# Changing a nanobody against an Enterobacterales glucosyltransferase

Target, a glucosyltransferase from Enterobacterales (possibly one domain): MRVAFCLYKYFPFGGLQRDFMRIAQTVAARGHQVRVYTQSWEGECPDNFELIRVPVKSRTNHGRNAEYYAWVQHHLRDHPVDSGGWIQ

Starting nanobody binder, numbered sequentially like the target: QVQLVESVGGLVQPGDSLRLSCAASGPTFDNYLFAWFRQVPGKEREFVSHIGTRGSTNYADSVEGRFTISRDSAKRTVYLQMNTLAPEDTAAYYCAALDSRTIVTPDYYEQFSWGQGTLVTVSS

In silico complex, binder last:
């Protein structure tokens, strides 16, 4: 299956980021394709993840999150997946 | 493998400031991501703050605006400036590091290098 994860930003030390990485790597280990949409990524990304850096421009968190959501929805229309989830 | 040593913590009053330092020994300081965690007895370690290789920072909601993480490559040291301390900030504080080139596994907290911890007590 093709599985998309929506995560605003990744760094190794956050609890949300730990939960994401645990789930995403489990999904990849089962032979599924993992796509991650993120605004930023700190640290090394697993070679078998498709990392999509979402361009955002707003100076506010609300504005960046709105741009992120719209961009991801547009990209998913052109590059569909079989399953997806938002991990804030 | 990097080794981390935190400064001595302290006993302070509410509203006080305290600065912790974490000396990192080993090669390639600039390649490491650093973080501070804290732990109250009987509870899990909780994330406090993070600093990336290029200086980007993240903070737990409970400390944002009061705490500042920084790094000094020349001194090979990470700092945590803690302002406006409150009794709920009482904890053992731990410095953590991860080589930015490490691909993490599902149990990746065991891949971090950890300091021995230092106690900060804010009297009530």
């Amino acid at each position: 299956m093709r599985v998309a994860f929506c995560l605003y930003k990744y760094f190794p030390f956050g609890g949300l980021q730990r939960d994401f990485m645990r789930i995403a790597q489990t999904v990849a280990a089962r032979g599924h394709q993992v796509r991650v949409y993120t605004q930023s990524w700190e640290g090394e990304c697993p070679d078998n993840f498709e990392l999509i850096r979402v361009p955002v421009k707003s100076r506010t968190n609300h504005g960046r999150n709105a741009e992120y959501y719209a961009w991801v929805q547009h990209h998913l229309r052109d590059h569909p997946v079989d399953s997806g989830g938002w991990i804030q | 493998q990097v080794q981390l040593v935190e400064s001595v913590g302290g006993l302070v009053q509410p509203g006080d400031s305290l600065r912790l330092s974490c000396a990192a020994s080993g090669p390639t300081f600039d390649n490491y991501l650093f973080a501070w965690f804290r732990q109250v007895p009987g509870k899990e370690r909780e994330f406090v703050s993070h600093i990336g290789t290029r200086g980007s920072t993240n903070y737990a909601d409970s400390v944002e605006g009061r705490f500042t993480i920084s790094r000094d490559s020349a001194k090979r040291t990470v700092y945590l400036q803690m302002n406006t301390l409150a009794p709920e900030d009482t904890a053992a504080y731990y410095c953590a590091a991860l080589d930015s080139r490490t691909i993490v596994t599902p149990d990746y907290y065991e891949q971090f290098s950890w300091g021995q911890g230092t106690l900060v007590t804010v009297s009530s």

All structures and outcomes here are computed predictions about the binding interface, not measurements.

## Step 1: F34Y, S100L and P106G

Problem: The starting nanobody is the first working design. Its F34 grazes target F13, S100 shares a backbone hydrogen bond with target E44, and P106 rests against target Q25. Is the F34Y/S100L/P106G variant predicted to bind more weakly or more strongly?

Solution: Far more weakly, most likely, so it is dropped. No reliable binding arrangement emerges. Replacing proline with glycine may loosen the CDR3 loop, but no single change can be blamed.

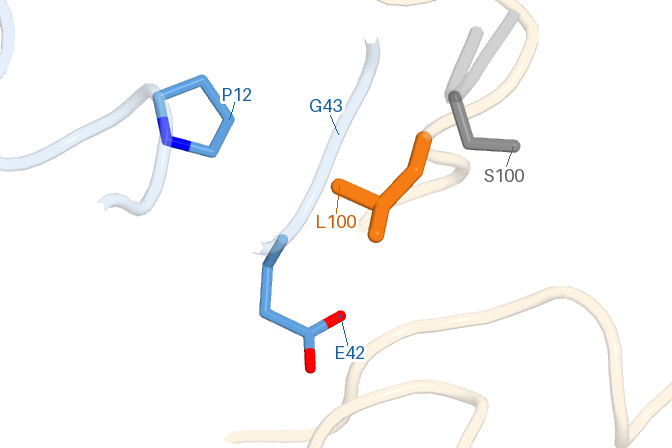
S100L near target P12, E42 and G43, with the old side chain gray, the new one orange and target residues blue. These views use one predicted model apiece and draw its polar contacts as dashes; the discussion ignores those that don't recur across predictions.

## Step 2: A96F, A97S and S100T

Problem: Binder A96 and A97 lie at the fringe of target F13, and S100 bonds to the backbone of target E44. Should A96F, A97S and S100T together bind better or worse than the working design?

Solution: Much worse, by prediction, and all are discarded. The variant cannot be placed with confidence. A phenylalanine may crowd the base of CDR3, though that change is not tested alone.

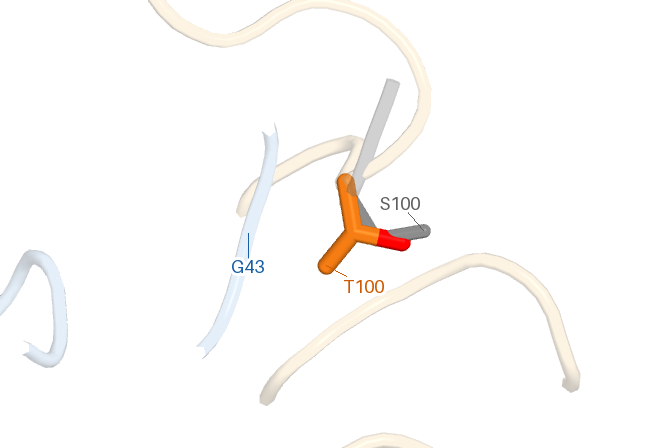
S100T near target G43, with the variant overlaid on the earlier design's pose.

## Step 3: A35W, R101N and D107W

Problem: Binder A35 sits against target F13, R101 brushes target E44, and D107 has no lasting contact. Do A35W, R101N and D107W enhance predicted affinity?

Solution: No, it is greatly diminished, and the working design stands. The binding geometry is again uncertain. Tryptophan at 35 could fill the space target F13 needs, but the other changes may also contribute.

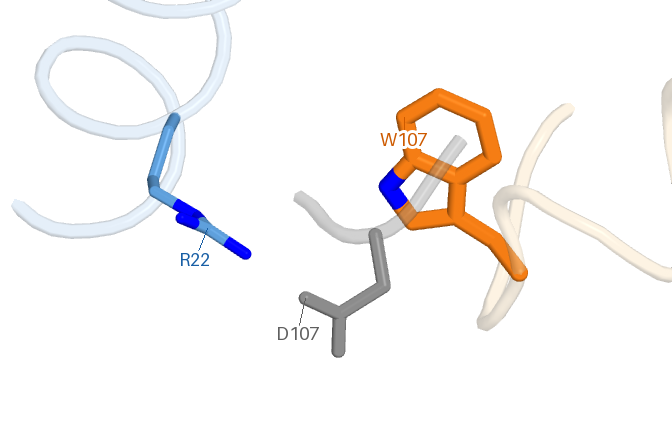
D107W near target R22, with the variant overlaid on the earlier design's pose.

## Step 4: Y109E

Problem: Binder Y109 hydrogen-bonds to the backbone of target F13 and leans on target R18. Would Y109E make predicted binding weaker or stronger?

Solution: Stronger, most likely, and Y109E enters the working design. The glutamate forms a salt bridge with target R18, while binder Y108 trades a hydrogen bond to that arginine's backbone for one to target Y10. A negative charge probably suits a helix that displays both R18 and R22.

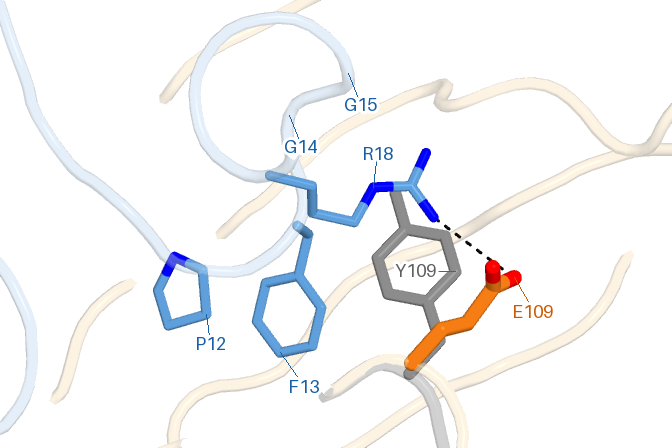
Y109E with target P12, F13, G14, G15 and R18.

## Step 5: Y108W

Problem: Binder Y108 hydrogen-bonds to target Y10 and the P12 backbone, and nestles against target P12, R18 and M21. Is Y108W expected to bind better or worse?

Solution: Worse than the working design, so tyrosine stays. Tryptophan contacts target F13 and R18 but makes neither hydrogen bond, and binder V104 loses touch with target M21. The larger ring apparently cannot make up for the missing hydroxyl.

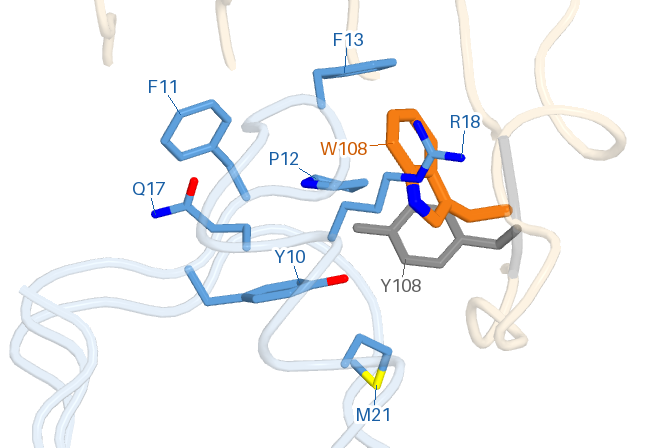
Y108W among target Y10, P12, F13, R18 and M21.

## Step 6: I103P

Problem: Binder I103 lies against target E44 and P46. Does I103P show enhanced affinity in the model?

Solution: No, diminished, and it is set aside. Proline only skims target E44. Binder V104 reaches target P46 but loses its backbone hydrogen bond to Q25, and binder P106 leaves target R22 and Q25. A constrained backbone at 103 seems to shift this stretch away from the target helix.

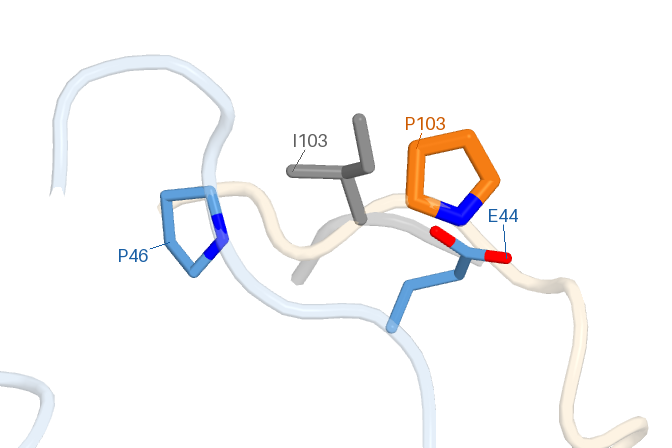
I103P beside target E44 and P46.

## Step 7: S56N

Problem: Binder S56, in CDR2, hydrogen-bonds to target E42. Would S56N weaken or strengthen computed binding?

Solution: Weaken it, most likely, so serine remains. Asparagine bonds to the same glutamate, and the contacts do not explain the decline.

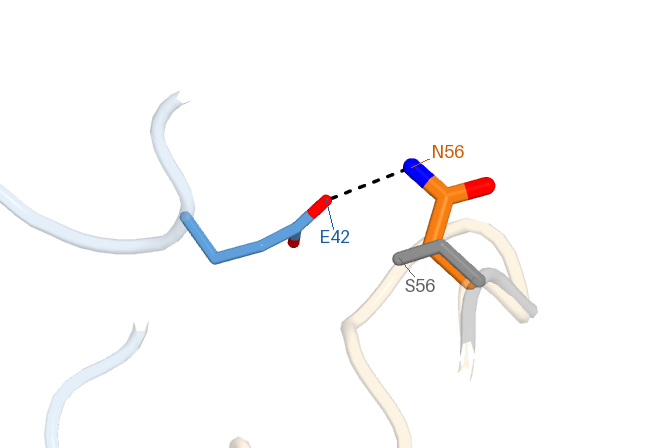
S56N beside target E42.

## Step 8: R54S, V104P and Y108W

Problem: Binder R54 has no stable contact. V104 touches target M21 and bonds through its backbone to Q25, while Y108 bonds to target Y10 and P12. Are R54S, V104P and Y108W together predicted to bind better or worse?

Solution: Neither; about the same, and none is adopted. Binder S54 stays free, and W108 contacts target R18 and M21 without hydrogen bonds. Binder P104 keeps the bond to Q25 and spans target M21, E44, C45 and P46, while binder E109 gains a salt bridge with target R22. The proline's broader contact may offset the cost of Y108W seen in step 5.

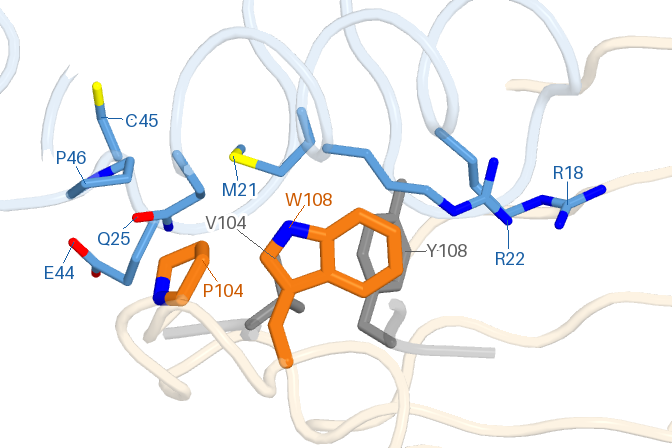
Y108W and V104P with target R18, M21, R22, Q25 and E44 to P46.

## Step 9: S100V, V104T and D107Y

Problem: Binder S100 bonds to the backbone of target E44, V104 meets target M21 and Q25, and D107 now forms a salt bridge with target R22. Do S100V, V104T and D107Y raise expected affinity?

Solution: No, it falls sharply, and the set is rejected. No dependable pose is found. Removing a charge pair and putting a hydroxyl beside methionine could both hurt. Every variant replacing S100 fares badly, but each carries other changes too.

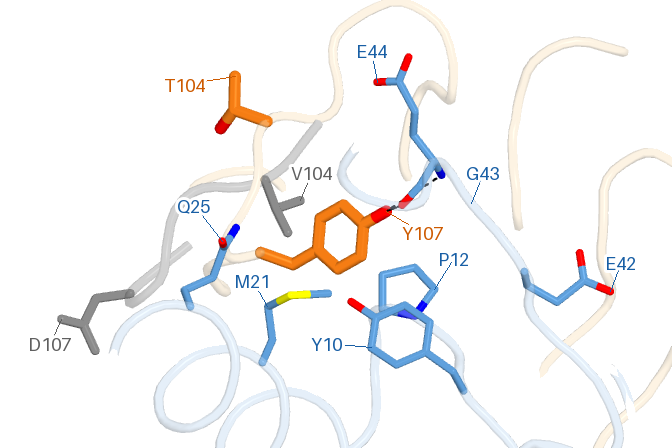
V104T and D107Y, with target residues including M21, Q25 and E44.

## Step 10: T102K

Problem: Binder T102 makes only glancing contact with target E44. Is T102K predicted to bind more weakly or more strongly?

Solution: Far more weakly, most likely, so threonine is retained. Lysine forms no salt bridge with target E44. Binder Y108 loses its bond to target Y10, and binder F112 its contact with target P12, suggesting a disturbance that spreads along CDR3.

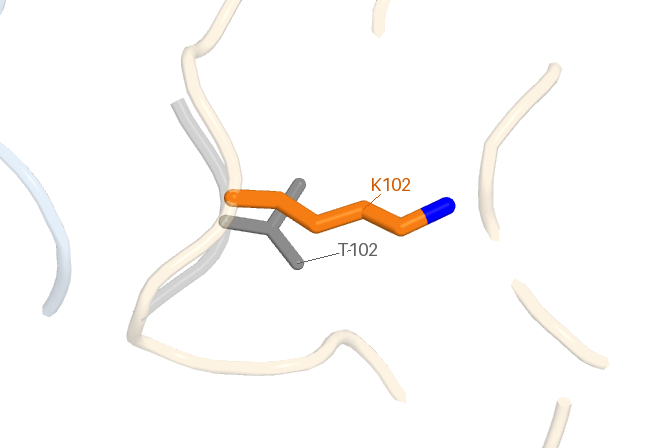
T102K, with no target residue near enough to draw.

## Step 11: R101F

Problem: Binder R101 only brushes target E44. Should R101F bind better or worse in the prediction?

Solution: Much worse than the working design, which keeps its arginine. Phenylalanine touches target E44 just as lightly, so the contacts offer no explanation. Arginine might support the loop's shape or attract this acidic patch from a distance.

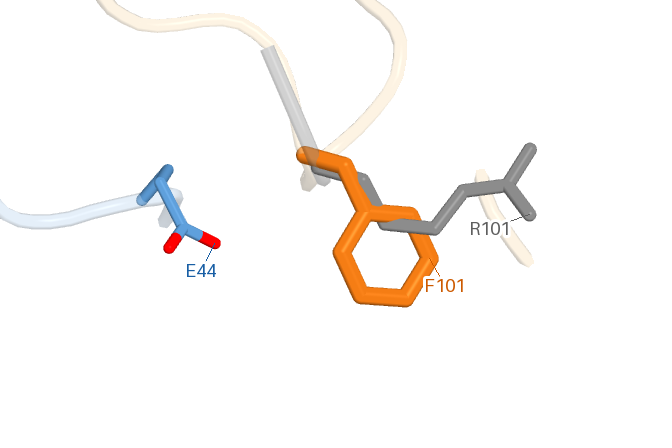
R101F near target E44.

## Step 12: L33I, S56N and V104P

Problem: Binder L33 contacts target P12, F13 and E42, S56 bonds to target E42, and V104 meets target M21 and Q25. Do L33I, S56N and V104P together enhance predicted affinity?

Solution: Yes, enhanced, and all three join the working design. Binder I33 and N56 keep their predecessors' partners, while P104 adds target E44, C45 and P46. Binder H50 gains a hydrogen bond to target E42, and framework F37 and F47 reach target R18 and G14, respectively. Binder S100's backbone bond is among the contacts lost.

Proline's wider reach is a plausible cause, since it also appears in step 8 and S56N alone is unfavorable. Neither V104P nor L33I is tested singly, however.

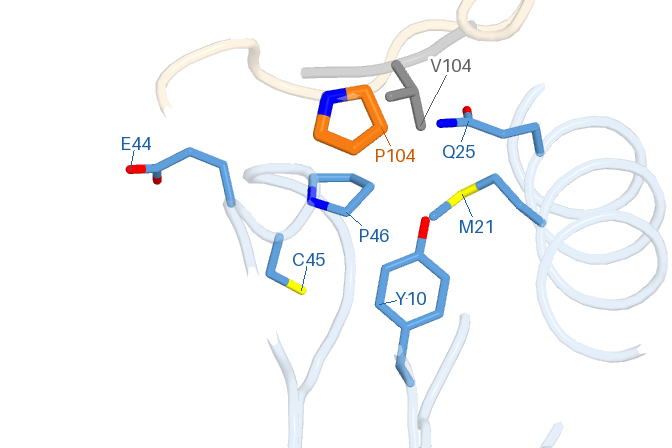
V104P with target Y10, M21, Q25, E44, C45 and P46.

## Step 13: I33F, N56Y and N58D

Problem: Binder I33 contacts target P12, F13 and E42, N56 bonds to target E42, and N58 bonds to target K9 while touching F11. Would I33F, N56Y and N58D make modelled binding weaker or stronger?

Solution: Weaker, most likely, so none is kept. Binder F33 adds target G43, but Y56 makes no hydrogen bond to E42. Binder D58 pairs with target K9 yet sits near the like-charged E42. The lost bond and the repulsion may outweigh the gains.

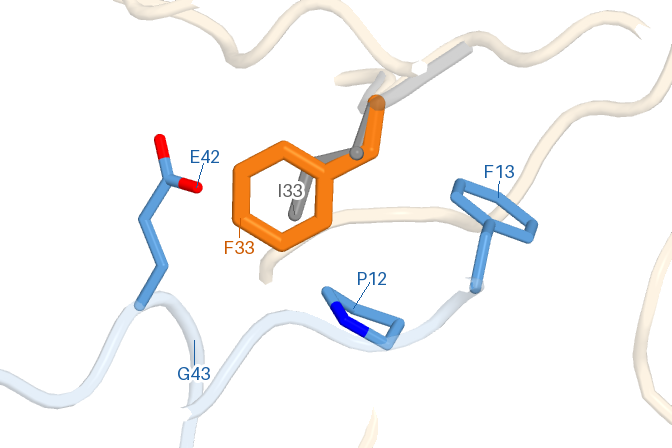
I33F with target P12, F13, E42 and G43.

## Step 14: N58D

Problem: Binder N58 hydrogen-bonds to target K9 and rests on F11. Is N58D alone expected to bind better or worse?

Solution: Worse than the working design, and asparagine stays. Aspartate forms a salt bridge with target K9 and still touches F11, but binder H50 no longer packs against target E42. With that glutamate nearby, as step 13 shows, a neutral amide may suit the site better than an acid.

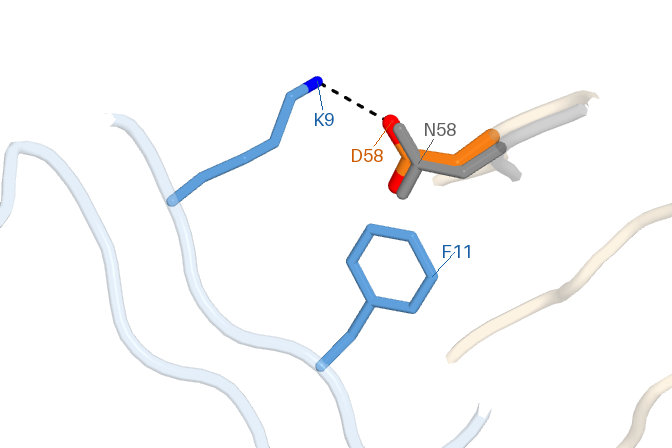
N58D beside target K9 and F11.

## Step 15: H50Y

Problem: Binder H50 touches target F11 and E42 and hydrogen-bonds to the latter. Does H50Y improve computed affinity?

Solution: No, it is greatly diminished, so histidine is kept. Tyrosine adds target F13 but forfeits the bond to E42. Although CDR3 regains some contacts, binder N58 loses its bond to target K9, and binder F37 and F47 lose target R18 and G14. The longer side chain probably alters how the target loop seats.

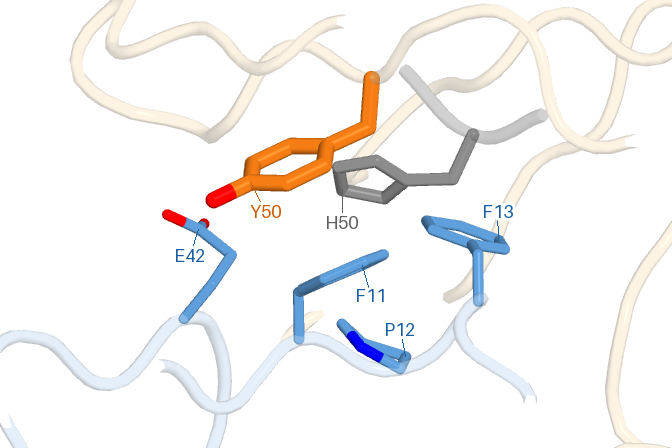
H50Y with target F11, P12, F13 and E42.

## Step 16: I33V, A97Y and I103L

Problem: Binder I33 contacts target P12, F13 and E42, A97 grazes target F13, and I103 lies against target E44. Are I33V, A97Y and I103L together predicted to weaken or strengthen binding?

Solution: Weaken it, most likely, and they are discarded. Binder V33 no longer reaches target E42, Y97 still only grazes F13, and L103 merely skims target E44 to P46. Looser packing at 33 and 103 may be responsible, though the effects cannot be separated.

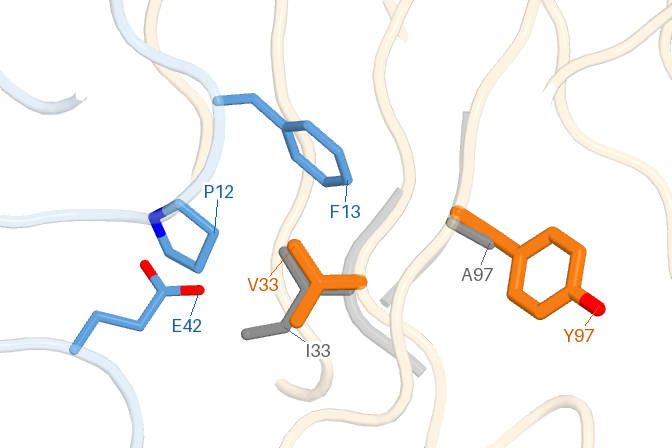
I33V and A97Y near target P12, F13 and E42.

## Step 17: T102V

Problem: Binder T102 remains at the fringe of target E44. Should T102V bind better or worse, by prediction?

Solution: Neither; about the same, so the working design is unchanged. Valine makes the same faint contact. It resembles threonine in shape, unlike the lysine of step 10, so a compact side chain seems to matter more here than a hydroxyl.

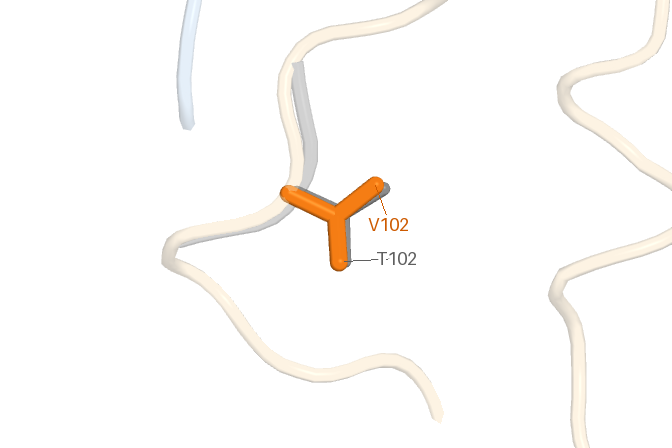
T102V, with no target residue within drawing range.

## Step 18: A35D, N56S and A96G

Problem: Binder A35 and A96 both touch target F13, and N56 bonds to target E42. Do A35D, N56S and A96G enhance expected affinity?

Solution: No, diminished, and none is carried forward. Binder S56 keeps the bond and D35 still touches target F13, but G96, I33 and F37 lose that ring, even as binder Y108 and E109 pick it up. An added charge and a missing methyl group may spoil its nonpolar pocket.

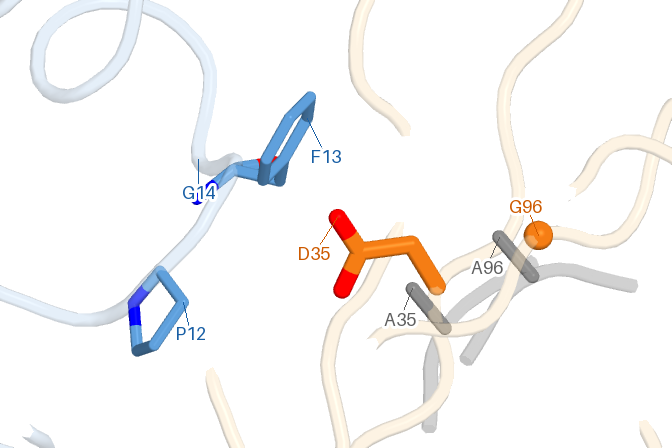
A35D and A96G near target P12, F13 and G14.

## The resulting design

The best design carries Y109E from step 4 and L33I, S56N and V104P from step 12. It is predicted to bind far better than the starting nanobody, with a confidently modelled interface.

Final sequence: QVQLVESVGGLVQPGDSLRLSCAASGPTFDNYIFAWFRQVPGKEREFVSHIGTRGNTNYADSVEGRFTISRDSAKRTVYLQMNTLAPEDTAAYYCAALDSRTIPTPDYEEQFSWGQGTLVTVSS

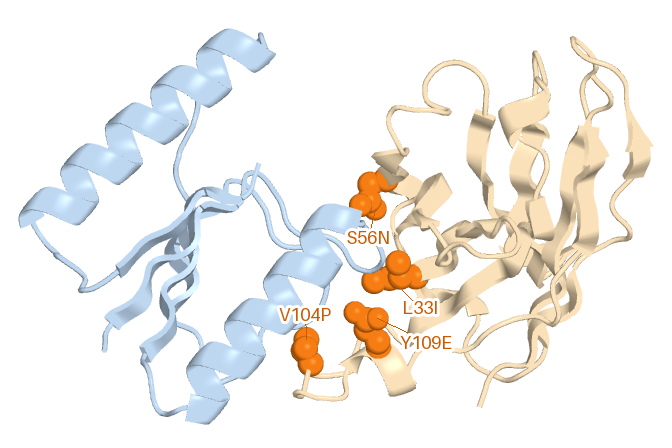
The whole final complex, with the target pale blue, the binder pale orange and side chains that differ from the start as orange spheres.

## What this target wants from a binder

The predictions favor a nonpolar cradle for the target's F11–P12–F13 loop. Binder I33, F37, F47, L98 and F112 supply the bulk, with small alanines at 35 and 96. Variants that put large rings at either alanine, or charge at 35, fare poorly, though always alongside other changes.

Beside that cradle, they favor modestly sized polar partners: binder H50 and N56 for target E42, and neutral N58 for target K9. Asparagine at 56 is favored only in combination. Tyrosine at 50 and aspartate at 58 are best avoided, the latter despite its salt bridge.

At the target helix, the predictions favor an acid at binder 109, facing target R18 and R22. The best design also has isoleucine at 103 against target E44, and proline at 104 spanning target M21, Q25 and E44 to P46. Proline one position earlier is unfavorable.

Finally, they favor keeping binder R101, a compact residue at 102 and tyrosine at 108. None is a main contact in the final model, yet R101F, T102K and Y108W each lower predicted affinity when made alone.